Changes to a nanobody against an ArnR1-like winged helix-turn-helix protein

The starting design was a nanobody modelled against an ArnR1-like winged helix-turn-helix domain-containing protein from Sulfolobaceae. All structures and binding outcomes here were computed, not measured.

Target sequence: MSRKRNRMEIIANILEECKGGIKKTRLMYKTNLSYRLFCKYTRLLEKKGLITFVDNEYRLTAKGYDYLNRVKEYINLLKKLKEMRESLEDLKDEKQLIKR

Starting binder: QVQLVESGGGSVQAGGSLRLSCAASGRTFSIDDMAWFRQAPGKERENVAVIDLEVDETYYAESVKGRFTISRDNAKNTVYLQMNSLKPEDTAVYYCAASDDPADNVYDPNEYDYWGQGTQVTVSS

The two are predicted to dock like this:
């Protein structure tokens, strides 16, 4: 079973796919969301003004572009922190290798 | 970590009412969905009711629609199951469950990360 995506991952996936405009059915397919979660998050994101539904397509708003860029930077910083933490833990593993 | 503690179980005559409570503690700010499940002896655990805490959407098993109501307090730390018009078929151990991440299939017990110890509900004829 695939791991469940957290809320932030779901939002980022939807916003990313909306950059060039996208039909509803294709957005649901591309994000691989259940109908329940697709409806929940597209409604929330539209209410927040991050996406809009015009001419039978979802489109990213200016506010949505800004939010997506910030979310991507946040995710990137979390990844960098994880790598730094693992690098520090490698010092402990290096001690085990050296004893040989 | 999230701990769930059920209360309010007991014995009641058919046609009666009970109200179950589930108190959540620990890192509760991350909980997206909370649910009630039940398991009768010799039967599989089944969903009873679900509440999506982000949007306050509720879901019910067909067998309890119109009789049971799931709700929550303002702080989102406690959910309730109001059980009216109880039948002997409702006799089971009732479990509270919660999920950190948004659930795709809210009825599937595998979607839920945290479980309470269960509380017995017995409905006599």
């Amino acid at each position: 079973m695939s791991r469940k995506r957290n809320r932030m991952e779901i939002i980022a996936n939807i916003l990313e796919e909306c950059k060039g405009g996208i039909k509803k059915t294709r957005l649901m397919y591309k994000t691989n969301l259940s109908y329940r979660l697709f409806c929940k998050y597209t409604r929330l994101l539209e209410k927040k003004g991050l996406i809009t539904f015009v001419d039978n397509e979802y489109r990213l708003t200016a506010k949505g572009y800004d939010y997506l860029n910030r979310v991507k930077e946040y995710i990137n910083l979390l990844k960098k922190l994880k790598e730094m933490r693992e690098s520090l833990e490698d010092l402990k593993d290096e001690k085990q290798l050296i004893k040989r | 970590q999230v701990q769930l503690v059920e209360s309010g179980g007991g014995s009641v005559q058919a046609g009666g009412s009970l109200r179950l409570s589930c108190a959540a503690s620990g890192r509760t700010f991350s909980i997206d969905d909370m649910a009630w499940f039940r398991q009768a002896p010799g039967k599989e655990r089944e969903n009873v009711a679900v509440i999506d805490l982000e949007v306050d959407e509720t879901y019910y098993a067909e067998s309890v629609k119109g009789r049971f109501t799931i709700s929550r307090d303002n702080a989102k730390n406690t959910v309730y199951l109001q059980m009216n018009s109880l039948k002997p078929e409702d006799t089971a151990v009732y479990y509270c469950a919660a999920s950190d991440d948004p659930a795709d299939n809210v009825y599937d017990p595998n979607e839920y990360d945290y479980w309470g110890q269960g509380t017995q509900v017995t409905v006599s004829s």

Numbering runs sequentially along each chain, without antibody conventions. The binder sat against a positively charged patch. Its Asp33 (CDR1), Asp52 and Glu54 (CDR2) formed salt bridges among the target's helical Arg7, Arg36 and Lys40. In CDR3, Pro102 nestled against target Asn6, Ile10, Leu37 and Tyr41, while nearby residues held the loop residues Lys4 and Ser34. Each trial changed binder residues in the parent, the best design up to that point.

Trial 1. The binder carrying Ile31 to Thr, Val55 to Ile, Ser99 to Leu and Glu111 to Tyr underperformed the parent in predicted binding. Leu99 could not make serine's hydrogen bond to target Lys4. Tyr111 kept its backbone bond to that lysine and leaned against it, but removed a complementary charge, a possible cost. Ile55 lost touch with target Leu44, and position 31 stayed out of contact.

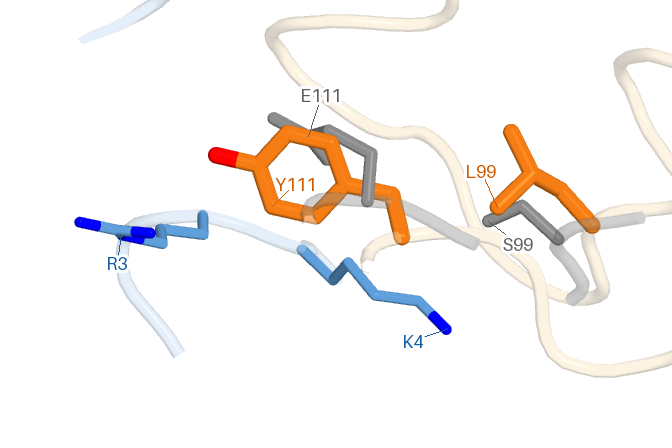
Glu111 to Tyr and Ser99 to Leu near target Arg3 and Lys4, with old side chains gray, new ones orange and target residues blue. Throughout, dashed lines are the polar contacts of just the one model drawn; the text counts only contacts that most of the models share.

Trial 2. Relative to the parent, Asp101 to Glu, Ala103 to Ser and Val106 to Tyr made the predicted interaction far weaker. No reliable binding arrangement emerged. In the parent, Asp101 lay along target Lys4 and Asn6, while Ala103 and Val106 met Arg36. Larger side chains may have crowded this part of CDR3.

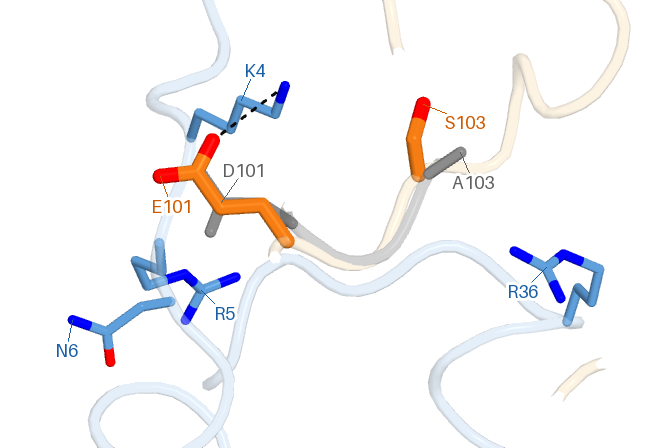
Asp101 to Glu and Ala103 to Ser near target Lys4, Asn6 and Arg36.

Trial 3. Were the binder to take on Glu54 to Gly, Val55 to Lys and Val106 to Trp, the predicted result would be a large loss of binding. Its placement became uncertain. Glycine removed the carboxylate bridging target Arg7 and Lys40, and lysine put positive charge beside Lys40; both plausibly hurt.

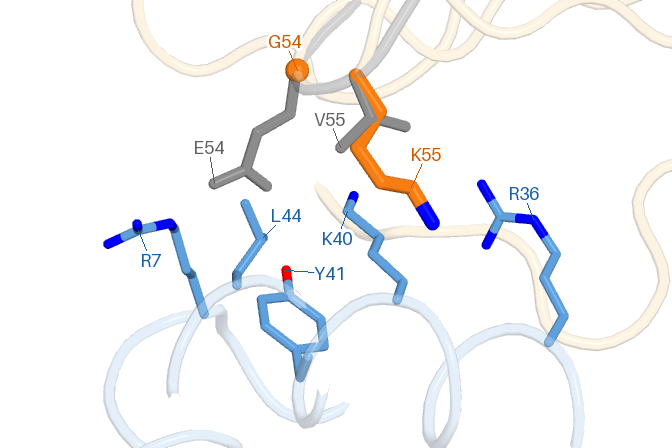
Glu54 to Gly and Val55 to Lys, overlaid on the parent's pose near target Arg7, Lys40 and Leu44.

Trial 4. Looked at Asp52 to Asn, Ser99 to Asn and Asp104 to Glu. Predicted call: greatly reduced binding. The complex could not be modelled reliably. Asparagine resembles aspartate in shape but lacks the charge that had paired Asp52 with target Arg36 and Lys40. The longer Glu104 may also have fitted poorly at target Ser34.

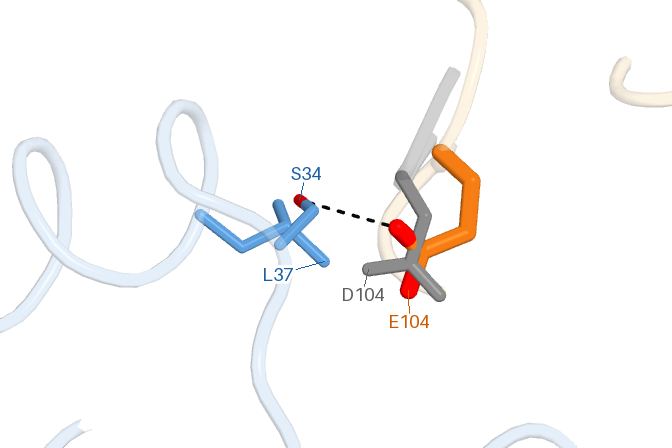
Asp104 to Glu beside target Ser34 and Leu37.

Trial 5. With Glu54 to Trp, Tyr59 to Trp and Ser99 to Asp, the binder fell far below the parent in predicted binding. It found no convincing fit. The tryptophans gave up Glu54's salt bridges and the Tyr59 hydrogen bond to target Arg36. An acid near target Lys4 apparently could not compensate.

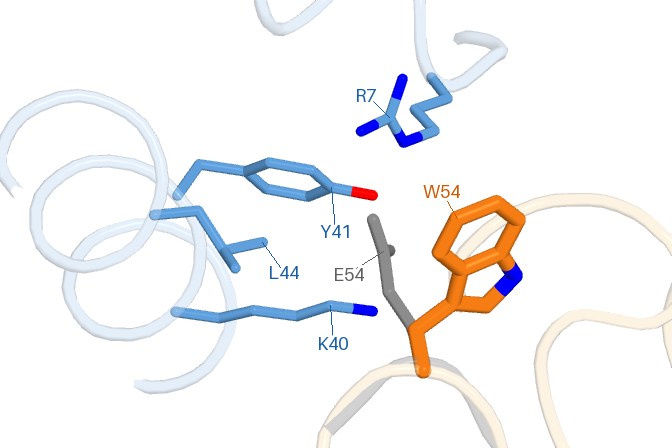
Glu54 to Trp, overlaid on the parent's pose near target Arg7, Lys40 and Tyr41.

Trial 6. Glu54 to Trp, Pro102 to Trp and Ala103 to Arg made the modelled interaction much weaker. Placement was again doubtful. Besides the missing acid, tryptophan was probably too bulky for proline's niche at target Ile10 and Leu37, and arginine brought like charge toward Arg36.

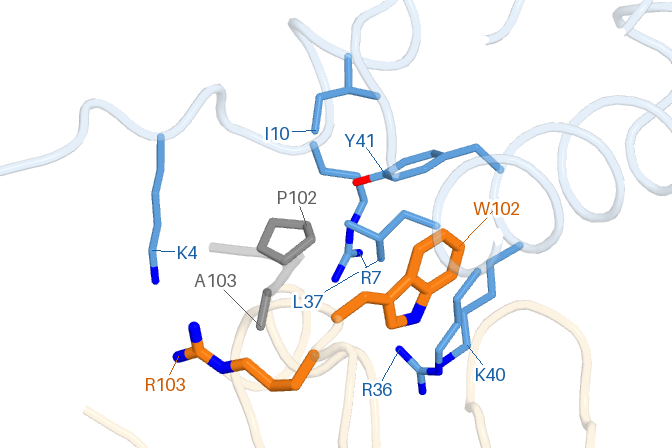
Pro102 to Trp and Ala103 to Arg near target Ile10, Arg36, Leu37 and Tyr41.

Trial 7. Taking on Asp52 to Ala, Tyr59 to Phe and Asp113 to Pro brought a large predicted loss. No dependable complex was obtained. Each change deleted a polar group that had engaged the target: the Asp52 carboxylate at Arg36 and Lys40, the Tyr59 hydroxyl at Arg36, and the Asp113 carboxylate at Lys4.

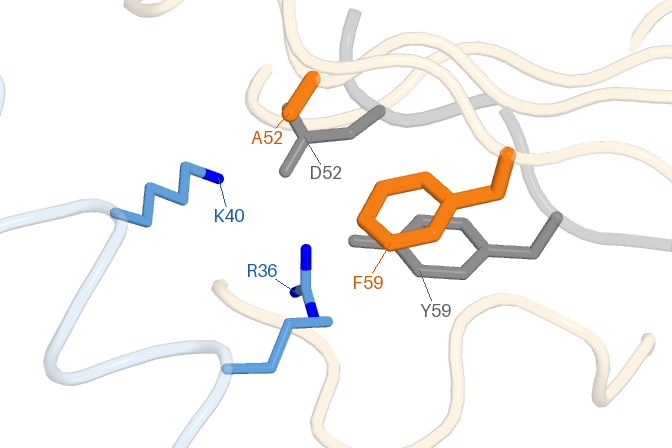
Asp52 to Ala and Tyr59 to Phe beside target Arg36 and Lys40.

Trial 8. Looked at Ile31 to Leu, Asp33 to Tyr and Val55 to Ile. Predicted call: reduced binding. Tyr33 traded a salt bridge with target Arg36 for hydrogen bonds to Arg36 and Lys40, perhaps a poor exchange on so basic a surface. Binder Pro102 also lost contact with target Tyr41. Leu31 made no lasting contact, and Ile55 kept valine's partners.

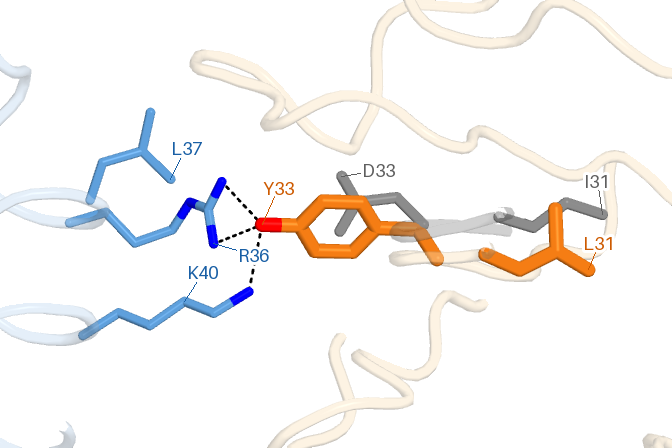
Asp33 to Tyr and Ile31 to Leu near target Arg36, Leu37 and Lys40.

Trial 9. The binder carrying Val55 to Ile, Ser99 to Ala and Val106 to Ile roughly matched the parent in predicted binding. The isoleucines rested against target Lys40 and Arg36, respectively, as the valines had. Ala99 lost the hydrogen bond to target Lys4, and binder Asp33 and Tyr59 lost their bonds to Arg36, suggesting these were not essential. The starting design remained the parent.

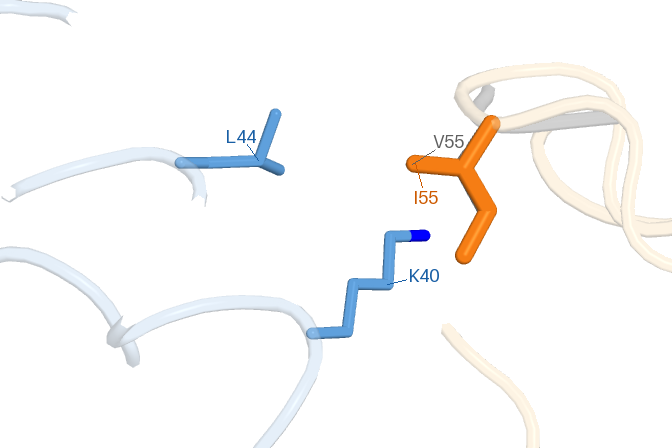
Val55 to Ile beside target Lys40 and Leu44.

Trial 10. Relative to the parent, Asp32 to Asn and Val106 to Ile made the predicted interaction stronger. Binder Asp32 had only grazed target Lys40, whereas the neutral amide hydrogen-bonded to it. Ile106 stayed against target Arg36, and binder Asp104 gained contact with Leu37. The Asp33 and Tyr59 bonds to Arg36 lapsed, as in trial 9. The new hydrogen bond may have helped, though neither change was isolated. This design became the parent.

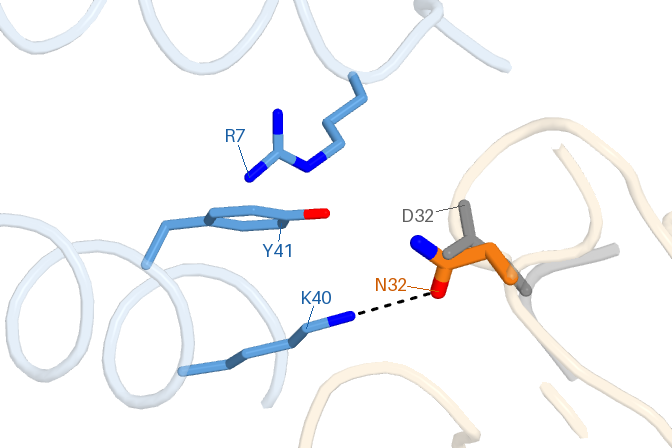
Binder Asp32 to Asn near target Arg7, Lys40 and Tyr41.

Trial 11. Adopting Asp101 to Glu and Asn110 to Val left predicted binding about unchanged. The longer acid added hydrogen bonds to target Asn6 and the Arg7 backbone, without evident benefit. Position 110 had no stable contact either way.

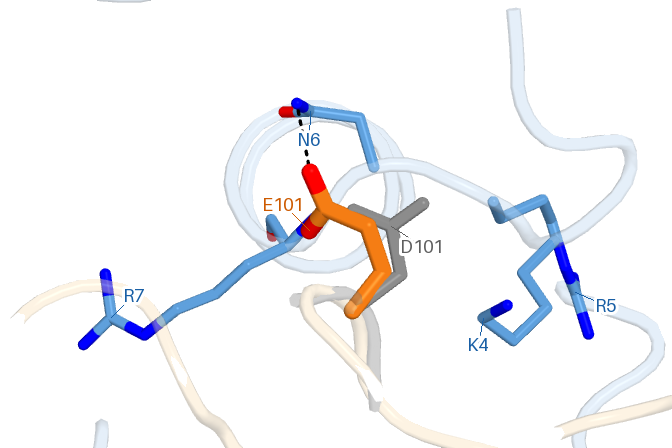
Asp101 to Glu along target Lys4, Arg5, Asn6 and Arg7.

Trial 12. Looked at Asp52 to Asn, Glu54 to Asp and Asp108 to Leu. Predicted call: greatly reduced binding. The model settled on no trustworthy arrangement. Asp108 had lain outside the interface, so suspicion fell on CDR2: Asn52 lacked charge, and the shorter Asp54 may not have spanned target Arg7 and Lys40.

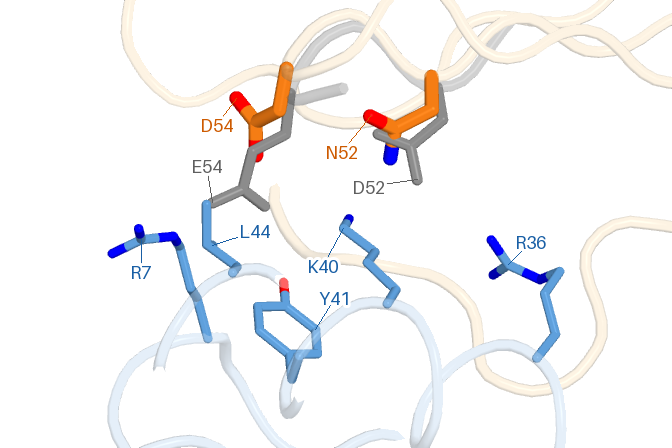
Glu54 to Asp and Asp52 to Asn, overlaid on the parent's pose near target Arg7, Arg36 and Lys40.

Trial 13. With Asn110 to Gly and Asp113 to Glu, the binder about equalled the parent in predicted binding. Glu113 preserved the salt bridge to target Lys4, suggesting that either acid could reach this long, flexible side chain. Gly110 stayed clear of the target.

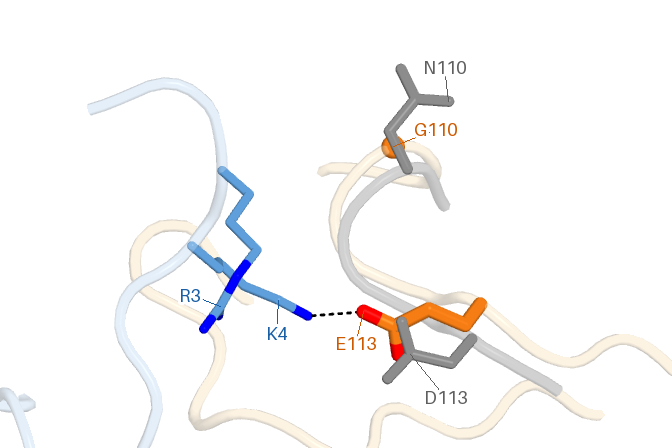
Asp113 to Glu and Asn110 to Gly near target Arg3 and Lys4.

Trial 14. Asp101 to Glu and Asn110 to Asp made the modelled interaction neither stronger nor weaker. Glu101 again reached the backbone of target Arg7, while Asp110 only brushed Ser2. Binder Glu57 lost a salt bridge to target Arg43, as it had in trial 13, at little apparent cost.

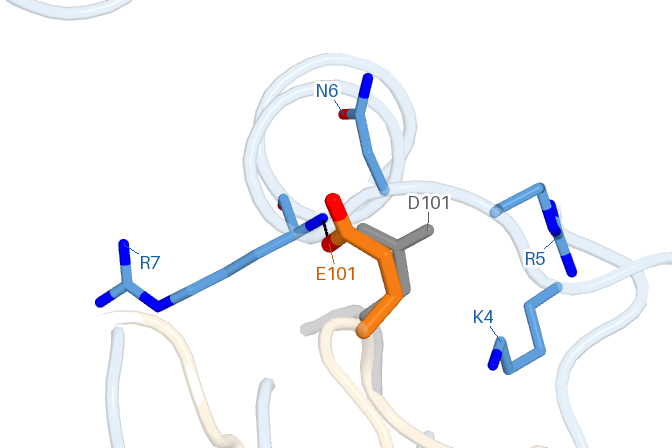
Asp101 to Glu beside target Lys4, Asn6 and Arg7.

Trial 15. Taking on Asp33 to Glu, Ser99 to Ala and Asp104 to Asn gave a predicted improvement in binding. The longer Glu33 restored the salt bridge to target Arg36. Asn104 kept a hydrogen bond to target Ser34, added bonds to the backbone of target Asn32 and Ser34, and settled against Leu33. An amide can donate to backbone carbonyls where a carboxylate cannot, which probably suited this loop. Ala99 again gave up the bond to target Lys4. All three changes were carried forward.

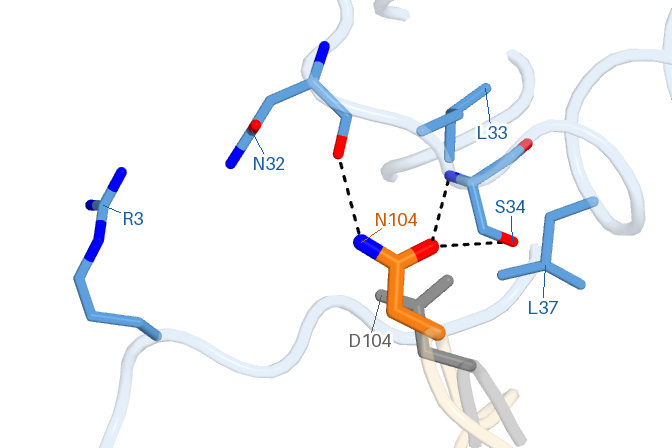
Asp104 to Asn against target Asn32, Leu33, Ser34 and Leu37.

Trial 16. Looked at Asp52 to Tyr and Tyr59 to Trp. Predicted call: greatly reduced binding. The binder could not be placed with any certainty. Tyr52 removed the charge shared by target Arg36 and Lys40, and both changes added bulk near Arg36, which may have blocked a close approach.

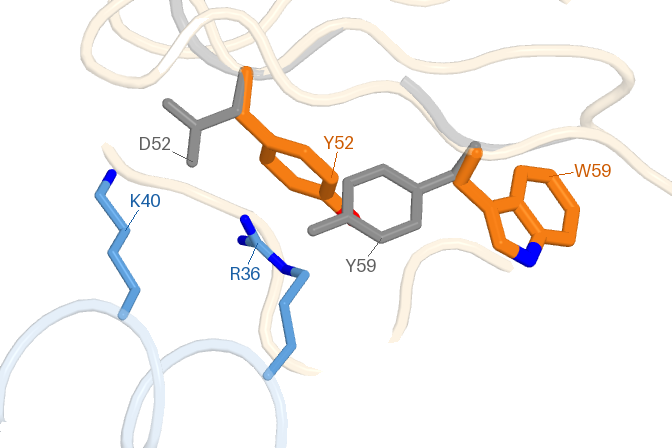
Asp52 to Tyr and Tyr59 to Trp, overlaid on the parent's pose near target Arg36 and Lys40.

Trial 17. The binder carrying Val55 to Ile, Asp100 to Ser, Asp101 to Pro and Asn110 to Ser outperformed the parent in predicted binding. Pro101 kept the backbone hydrogen bond to target Lys4 and the contact along Lys4, Arg5 and Asn6. Ile55 stayed against target Lys40, Ser100 skimmed Lys4, and Ser110 remained out of contact. Such similar contacts did not explain the gain, though a proline beside Pro102 may have stiffened CDR3 favorably. All four changes were kept.

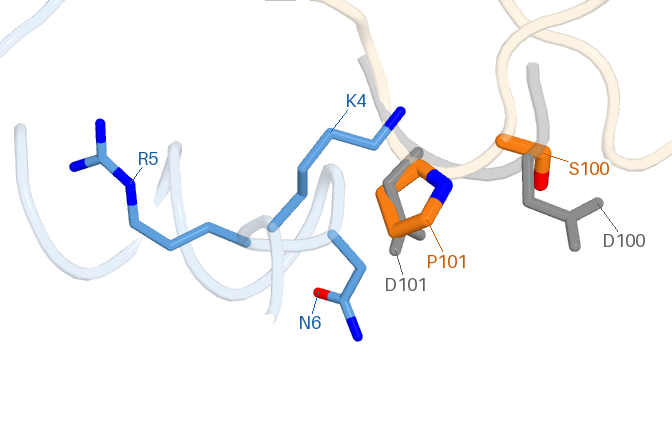
Asp101 to Pro and Asp100 to Ser along target Lys4, Arg5 and Asn6.

The best design combined the changes from trials 10, 15 and 17. Its interface was confidently modelled, and its predicted binding far exceeded that of the start.

Final binder: QVQLVESGGGSVQAGGSLRLSCAASGRTFSINEMAWFRQAPGKERENVAVIDLEIDETYYAESVKGRFTISRDNAKNTVYLQMNSLKPEDTAVYYCAAASPPANNIYDPSEYDYWGQGTQVTVSS

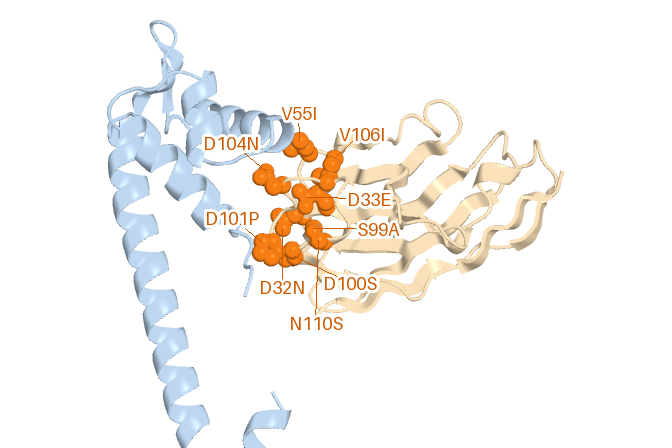
The final complex, target pale blue and binder pale orange, with side chains that differ from the start as orange spheres.

Against this target, the predictions favored precisely placed acids: binder Asp52 at target Arg36 and Lys40, Glu54 at Arg7 and Lys40, Glu33 at Arg36, and Asp or Glu at 113 facing Lys4. Every variant replacing Asp52 or Glu54 fared far worse, although always alongside other changes. More negative charge was not automatically better, since the favored designs had Asn at binder positions 32 and 104, the latter bonding to the target's Ser34 loop.

Elsewhere they favored compact Pro101, Pro102 and Ala103, with backbone bonds to target Lys4 and Arg36. Val or Ile at 55 and 106, together with Tyr59, suited the long side chains of target Lys40 and Arg36. Position 110 tolerated variety. The predictions argued against removing the CDR2 acids, bringing positive charge to this patch, or introducing larger aromatic side chains at the interface.